Biochemist: The target is dihydroneopterin aldolase from Candidatus Bathyarchaeota.

Target sequence: MGRIDPAKKYFDPSITDRERAIFEGGITLGAIYHQFVGIPITKNKKLAKILEKVITETMKIQPYKTDVKVRINLKKLKKSGKTPYSYETLKGEHLDVKVKTSYGKAKAILRMRYIPKLNYTLMYVEKVTPKKP

Starting minibinder: HLTREEHEALIAANKAAIVDDIKEFVKIGKAEEDVVNTDEFKNSDKKTQKKIRKYFEKKVDEAHDKLLAKVNALLAAQ

In silico complex, binder last:
């Protein structure tokens, strides 16, 4: 069943369904980053799985999301050797995120992941359909 | 149907509800690392090392189960 979008009238009338699907995915990537970066983490895989579950299920309830997948890459966490450390914290470089959106007939796939050649975490549009006008 | 502001508030509340449990889980893991990196631990026999590691494993499992139960309750309520 279709849904009424009361926000559509505030968008530039030239915005296509493709552009709206991309925009809504960008909101989700930004929300994941700004809400969860900074929480405490360890190299424990069970804790990482709980955090992946919290992020995934909380973000799935945002509008127009058809899928959210979150993985926390533990390999980039520093090993706690003999030096004392306070909490290690989740950083963008630990996140590997895929978000799928749907608006009208348009669908988008967005990613947030660390790109070694760029040496930073990139948020980007991986795919949008239908391809064309 | 949640507004974006209401959704952000829900995210923040879910984080706040579990932060202390996450910190306790992390604290137990850090305590284990501190113990196993001592010369006293490294020089102890394998039976003693295994007993100490099992103690911390049990503490971590208890903290994990508590955190997971809280997360499941929070997600079910949203």
């Amino acid at each position: 069943m279709g849904r009424i979008d009361p926000a559509k009238k505030y968008f530039d009338p030239s915005i296509t369904d493709r552009e709206r699907a991309i925009f809504e995915g960008g909101i989700t990537l930004g929300a994941i980053y700004h809400q969860f970066v900074g929480i405490p983490i360890t190299k424990n895989k069970k804790l990482a799985k709980i955090l992946e579950k919290v992020i995934t299920e909380t973000m799935k309830i945002q509008p127009y999301k058809t899928d959210v997948k979150v993985r926390i890459n533990l390999k980039k966490l520093k090993k706690s050797g003999k030096t004392p450390y306070s909490y290690e914290t989740l950083k963008g470089e630990h996140l590997d995120v895929k978000v799928k959106t749907s608006y009208g007939k348009a669908k988008a796939i967005l990613r947030m992941r660390y790109i070694p050649k760029l040496n930073y975490t990139l948020m980007y549009v991986e795919k949008v359909t239908p391809k064309k006008p | 149907h949640l507004t974006r502001e209401e959704h952000e508030a829900l995210i923040a509340a879910n984080k706040a509800a579990i932060v202390d449990d996450i910190k306790e889980f992390v604290k137990i893991g850090k305590a284990e690392e501190d113990v196993v990196n001592t010369d006293e631990f490294k020089n102890s026999d394998k039976k003693t090392q295994k007993k100490i590691r099992k103690y911390f494993e049990k503490k971590v499992d208890e903290a994990h189960d508590k955190l997971l139960a809280k997360v499941n309750a929070l997600l079910a309520a949203q």

Structural biologist: Every structure and binding outcome here is a computed prediction, with nothing measured in an assay.

Biochemist: The first round is I11Q/D61Y. Ile11, in the binder's first helix, packs against target Gln35, Phe36, Thr58 and Met59, while Asp61, in its third, forms a salt bridge with target Lys46. How does predicted affinity change?

Structural biologist: It falls steeply, and no reliable pose emerges. Glutamine puts a polar group into a largely hydrophobic contact, and tyrosine gives up a charge pair. Either could be responsible.

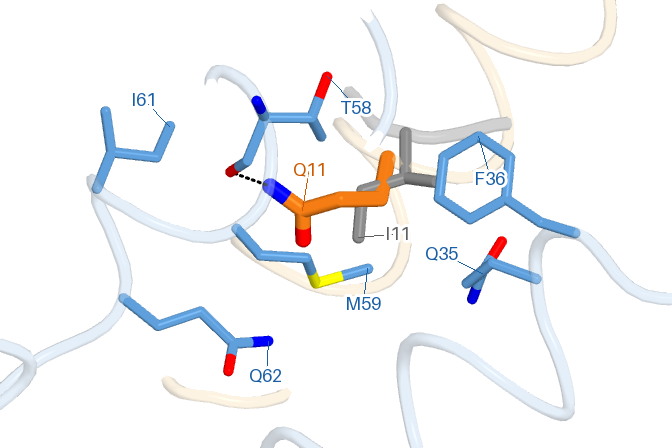
I11Q beside Gln35, Phe36, Thr58 and Met59, with the old side chain gray, the new one orange and target residues blue. These views use one predicted model apiece and draw its polar contacts as dashes; the text follows the consensus of the predictions, so the two can differ.

Biochemist: Binder Val71, in the third helix, rests on target Ile50 and Val54. Does V71L make a stronger partner than the incumbent, our best design so far?

Structural biologist: No, a far weaker one is predicted, with no dependable placement. Leucine is also hydrophobic, so its extra length and different branching probably fit this spot poorly.

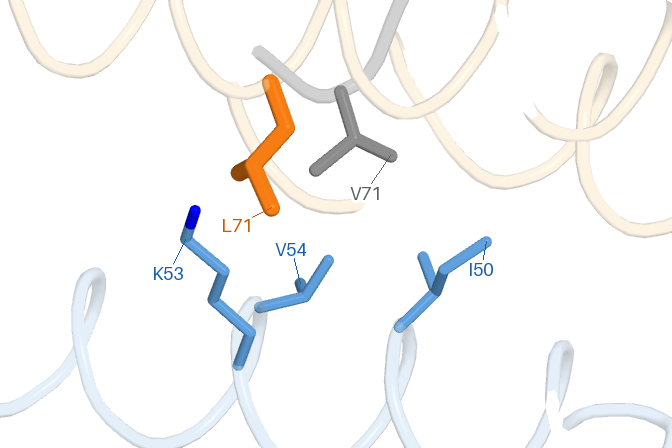
V71L with target Ile50, Lys53 and Val54.

Biochemist: D61Q/L75K changes the binder's partner for target Lys46 and, further along that helix, a leucine lying against target Lys53 and Glu57. What is the impact on binding?

Structural biologist: Strongly negative, the prediction says, and the pose is uncertain. Glutamine lacks the charge for the salt bridge, and lysine may be repelled by target Lys53 despite the nearby glutamate. Their effects can't be separated.

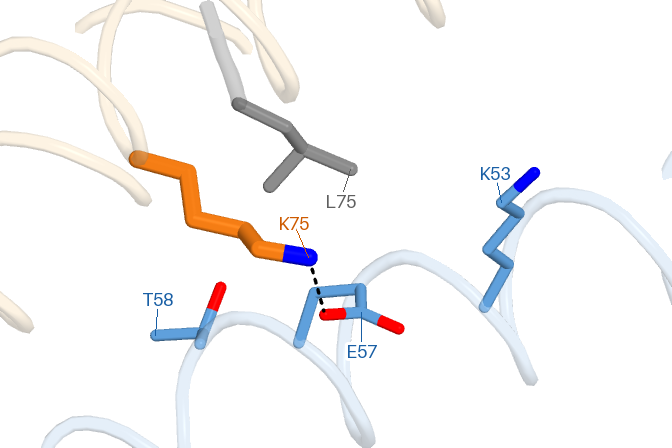
L75K with target Lys53, Glu57 and Thr58.

Biochemist: In the third helix, binder Leu68 packs on target Ile50, and Asn72 hydrogen-bonds to target Lys53. Is L68E/N72D bad news for binding?

Structural biologist: Neither good nor bad, as modelled. Glu68 only grazes Ile50, while Asp72 forms a salt bridge with Lys53. The charge pair may offset the lost packing. The incumbent stays.

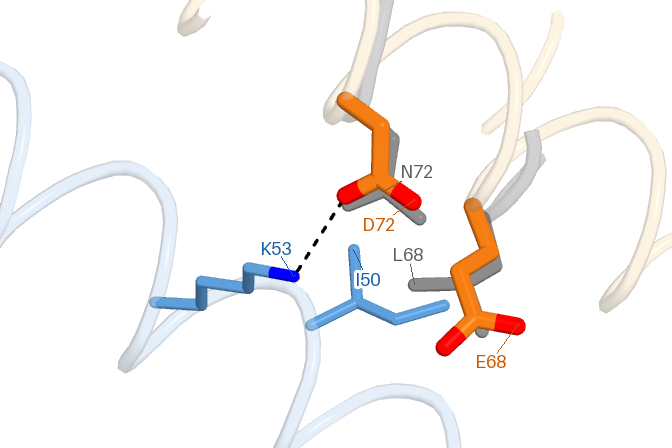
L68E and N72D with target Ile50 and Lys53.

Biochemist: Binder Leu67 also touches target Ile50 from the third helix. What does L67Y do to predicted affinity?

Structural biologist: It rises, making this the incumbent. Tyr67 itself has no stable target contact, but the binder shifts. Its Leu2, Leu10 and Asn14 now pack on target Ile61, Thr58 and Val54, respectively. Its Arg4 loses a salt bridge to target Glu24, and its His7 loses contact with target Met59 and a hydrogen bond to Gln62. The benefit seems indirect, through the new seating.

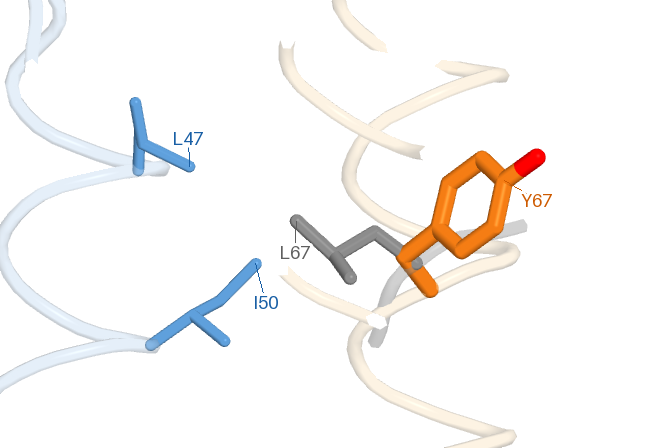
L67Y with target Leu47 and Ile50.

Biochemist: In the binder's first helix, Phe25 now packs on target Thr42 and Tyr85, and Glu33 brushes target Thr83. Does F25Y/E33Q give a stronger partner?

Structural biologist: Yes, a stronger one is predicted, and both mutations carry forward. Tyr25 keeps the ring's contacts and adds a hydrogen bond to the backbone of target Pro84. Gln33 packs on Pro84 and Tyr85, and binder Tyr67 now reaches target Leu47 and Ile50. An aromatic ring with a hydroxyl plausibly suits this loop, though either mutation could supply the gain.

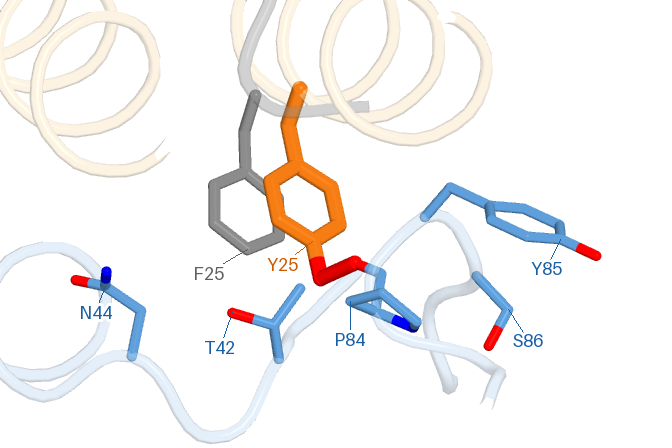
F25Y with target Thr42, Pro84 and Tyr85.

Biochemist: Binder Lys15, in the first helix, hydrogen-bonds to the backbone of target Gln35 and packs on Ile39. Binder Asp65, in the third, now pairs with target Lys46. How would you describe the impact of K15V/D65V?

Structural biologist: Most likely very negative, by the prediction. Val15 touches target Phe36 but cannot make that side-chain hydrogen bond, and Val65 has no lasting target contact. Losing two polar anchors together probably explains it.

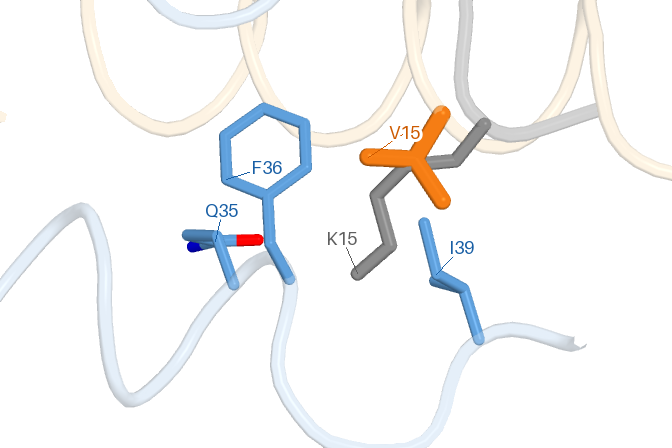
K15V with target Gln35, Phe36 and Ile39.

Biochemist: In the first helix, binder His7 hydrogen-bonds to the backbone of target Thr58 and packs on Ile61 and Gln62, while Asn14 touches target Val54. Is H7R/N14A bad news?

Structural biologist: Yes, predicted binding weakens. Ala14 still touches Val54, and Arg7 keeps the packing but loses the hydrogen bond. That bond is a suspect, although this pair alone can't establish it.

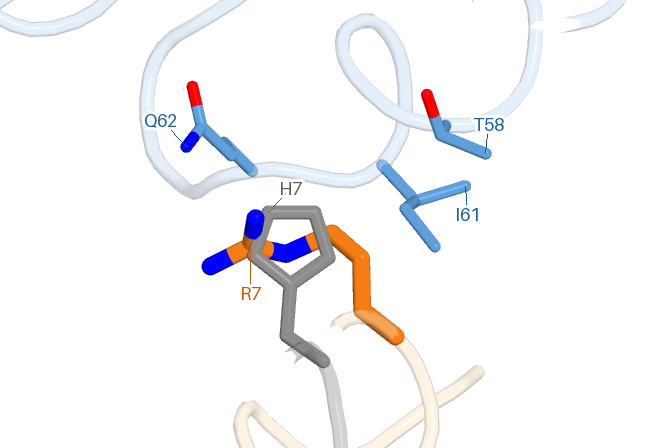
H7R with target Thr58, Ile61 and Gln62.

Biochemist: Next is G29L/L75D. Binder Gly29, in the first helix, only skims target Tyr85, and Leu75 lies against target Lys53 and Glu57. Describe the change in predicted affinity.

Structural biologist: It drops sharply, with no trustworthy pose. Leucine might crowd a place that glycine leaves open, while aspartate removes hydrophobic packing and brings negative charge near Glu57.

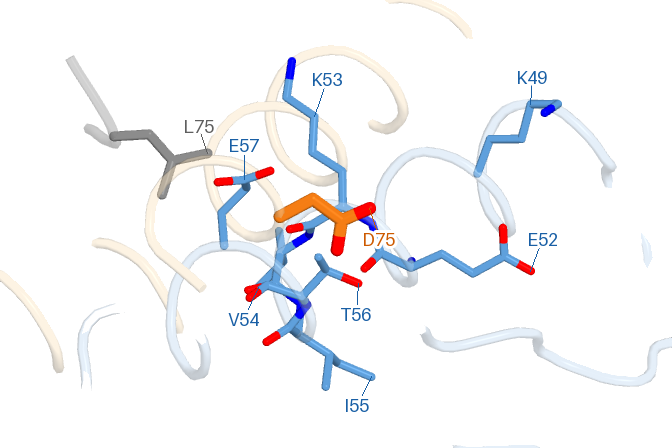
L75D laid onto the incumbent's pose, with target Lys53, Val54 and Glu57.

Biochemist: I22E/G29A changes that same glycine and binder Ile22, which packs on target Pro40 and Tyr87 from the first helix. Is it a stronger partner?

Structural biologist: No, it is predicted to be much weaker, and its placement is unresolved. A carboxylate is a poor substitute for isoleucine against two rings. Still, both rounds that replace Gly29 go badly, so even alanine may contribute.

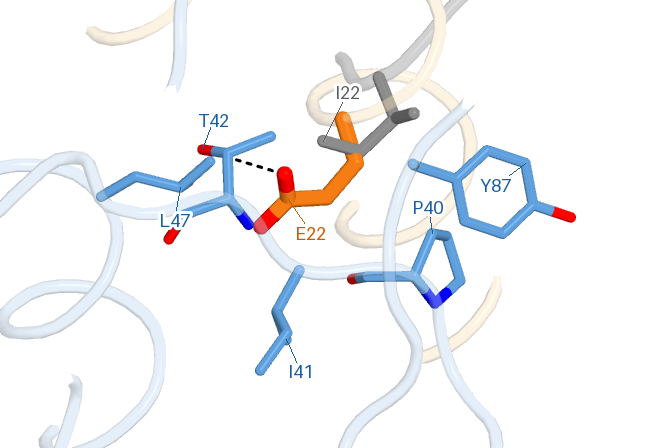
I22E with target Pro40, Thr42 and Tyr87.

Biochemist: What is the impact of K15E/L75V? Binder Lys15 holds the target's Gln35 backbone and Ile39, and Leu75 meets its Lys53 and Glu57.

Structural biologist: Severely negative in the model, which settles on no clear pose. Glutamate cannot donate a hydrogen bond as lysine does, and valine may be too short to replace leucine. Neither is tested alone.

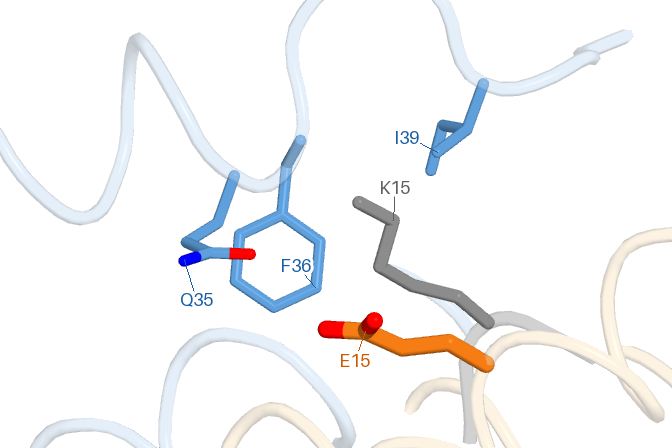
K15E laid onto the incumbent's pose, with target Gln35, Phe36 and Ile39.

Biochemist: Now H7R comes by itself, replacing the binder histidine that contacts the target's Thr58 backbone, Ile61 and Gln62. Is that bad news?

Structural biologist: Yes, binding is expected to weaken. Arg7 retains only the Gln62 contact. So this mutation is harmful without N14A, and both arginine variants lack the Thr58 hydrogen bond. Histidine's compact ring probably positions its donor better.

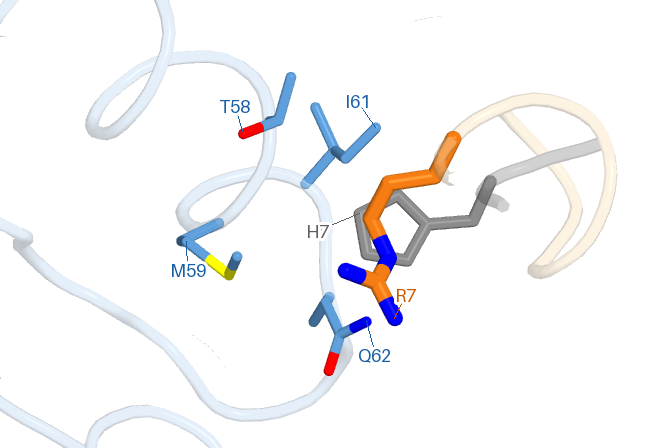
H7R with target Thr58, Met59, Ile61 and Gln62.

Biochemist: Binder Asn14 sits against target Val54. How does predicted affinity respond to N14L?

Structural biologist: It holds steady, so the incumbent remains. Leu14 touches the same valine, while neighboring contacts are traded: binder Ile18, for instance, moves from target Pro40 to Val54. Extra hydrophobicity here apparently buys little.

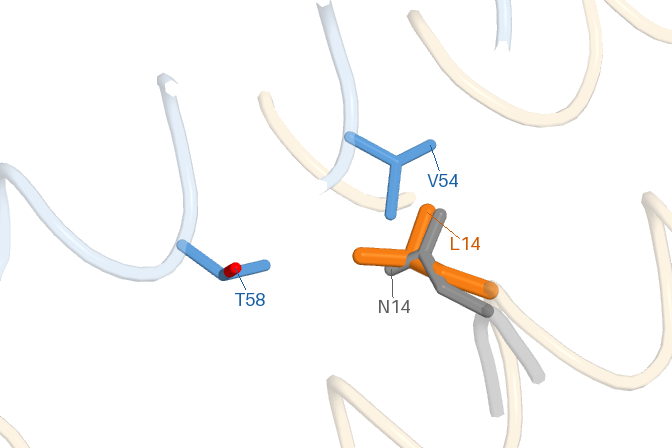
N14L with target Val54 and Thr58.

Biochemist: Binder Arg4, early in the first helix, has no persistent target contact in the incumbent. Does R4P make a stronger partner?

Structural biologist: No, a far weaker one is predicted. Pro4 makes no persistent contact either, so direct contacts don't explain it. Proline restricts the backbone and may disturb the start of the helix; nearby, binder Leu10 loses target Thr58.

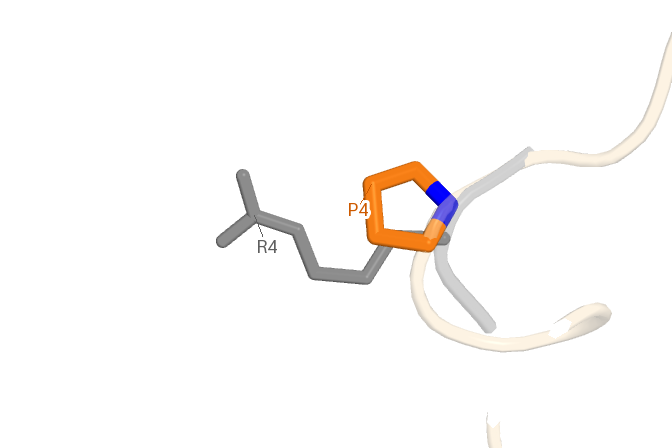
R4P, with no target residue close enough to be drawn.

Biochemist: Binder Ile11 packs against target Gln35, Phe36 and Thr58. What impact does I11T have?

Structural biologist: A large negative one on predicted binding. Thr11 scarcely reaches any of them. Threonine keeps isoleucine's branching but is smaller and more polar, suggesting that this patch needs hydrophobic bulk. That also fits the earlier variant containing glutamine here.

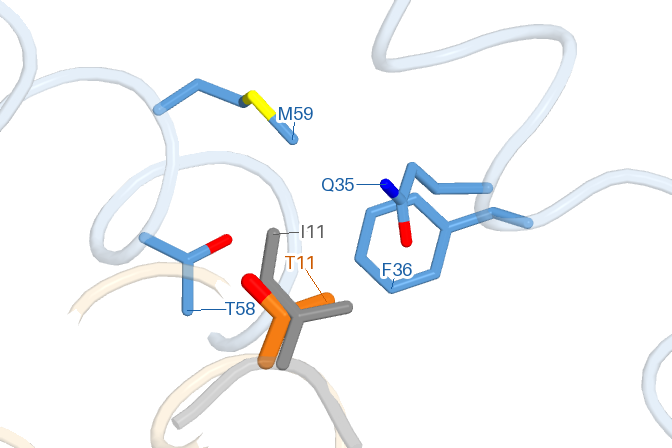
I11T with target Gln35, Phe36, Thr58 and Met59.

Biochemist: In the third helix, binder Lys66 has no regular target contact, while Tyr67 packs on target Leu47, Ile50 and Leu51. Is K66A/Y67L bad news?

Structural biologist: No, the prediction is good news, and this becomes the incumbent. Ala66 stays off the target, and the restored Leu67 touches only Ile50. Binder Leu68 gains target Lys53, while Asn72 and Leu75 lose it, and Val71 loses Ile50. These contacts don't explain the gain. Alanine may stabilize the helix, or tyrosine may no longer help once positions 25 and 33 have changed.

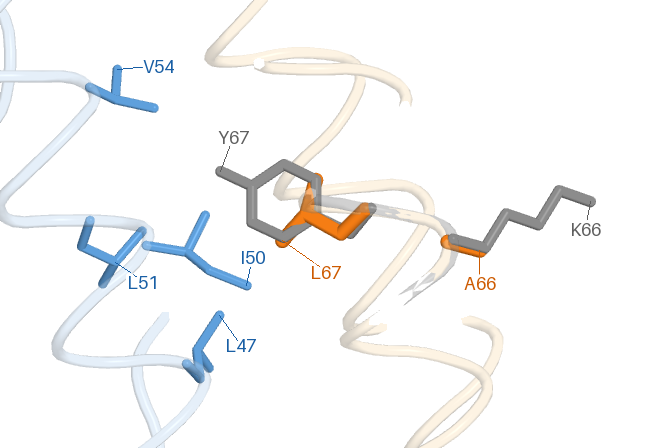
K66A and Y67L with target Leu47, Ile50, Leu51 and Val54.

Biochemist: Binder Lys15 now touches target Phe36 and Ile39 while bonding to the Gln35 backbone. Glu32, in the same helix, has no firm target contact. What does K15R/E32D do to predicted affinity?

Structural biologist: It falls a long way. Arg15 keeps the hydrogen bond and the Phe36 contact but loses Ile39, and Asp32 stays off the target. The binder shifts, its Leu2 losing target Ile61, and its His7 and Leu10 losing Thr58. Arginine's larger end group may force that move, or aspartate may weaken the helix. Keeping the Gln35 bond is evidently not enough.

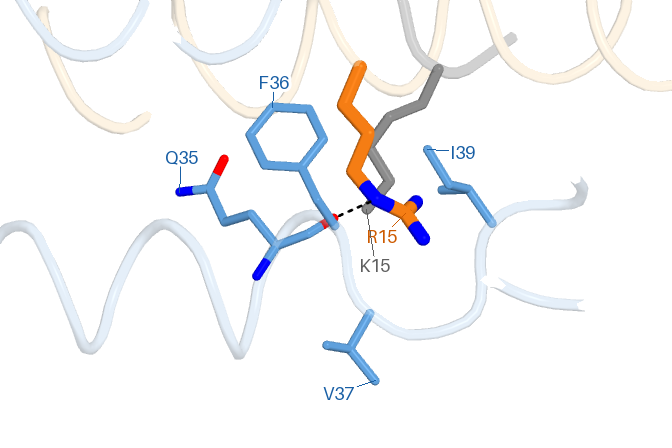
K15R with target Gln35, Phe36 and Ile39.

Biochemist: Which design is best overall?

Structural biologist: The one carrying F25Y/E33Q/K66A, with position 67 back to leucine. It is predicted to bind far better than the start, and its interface is modelled with confidence.

Final sequence: HLTREEHEALIAANKAAIVDDIKEYVKIGKAEQDVVNTDEFKNSDKKTQKKIRKYFEKKVDEAHDALLAKVNALLAAQ

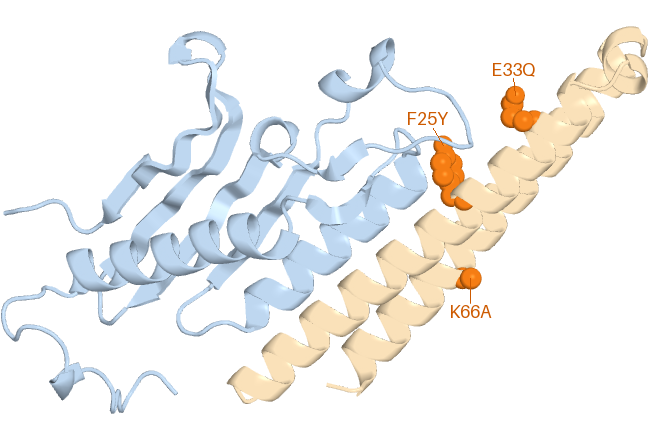
The final complex, with the target pale blue, the binder pale orange and side chains that differ from the start as orange spheres.

Biochemist: What does this target want from a binder?

Structural biologist: Along the binder's first helix, the predictions favor hydrophobic bulk at Ile11, against target Gln35, Phe36 and Thr58, and histidine at position 7, bonding to the Thr58 backbone. With less certainty, since they change only in pairs, they favor Lys15 for the target's Gln35 backbone, Ile22 against its Pro40 and Tyr87, and Tyr25 against its Thr42 and Tyr85.

Along the third helix, they favor compact Val71 against target Val54 and, more tentatively, Leu67 on target Ile50, Leu75 beside target Glu57, and an acid such as Asp65 for target Lys46. Binder position 14 tolerates leucine, and positions 68 and 72 tolerate acids together.

They disfavor proline at binder position 4, arginine at 7, a smaller or polar residue at 11 and leucine at 71. Replacing Lys15, Ile22, Gly29, Asp61 or Leu75 also looks risky, though each shares the blame with a second mutation.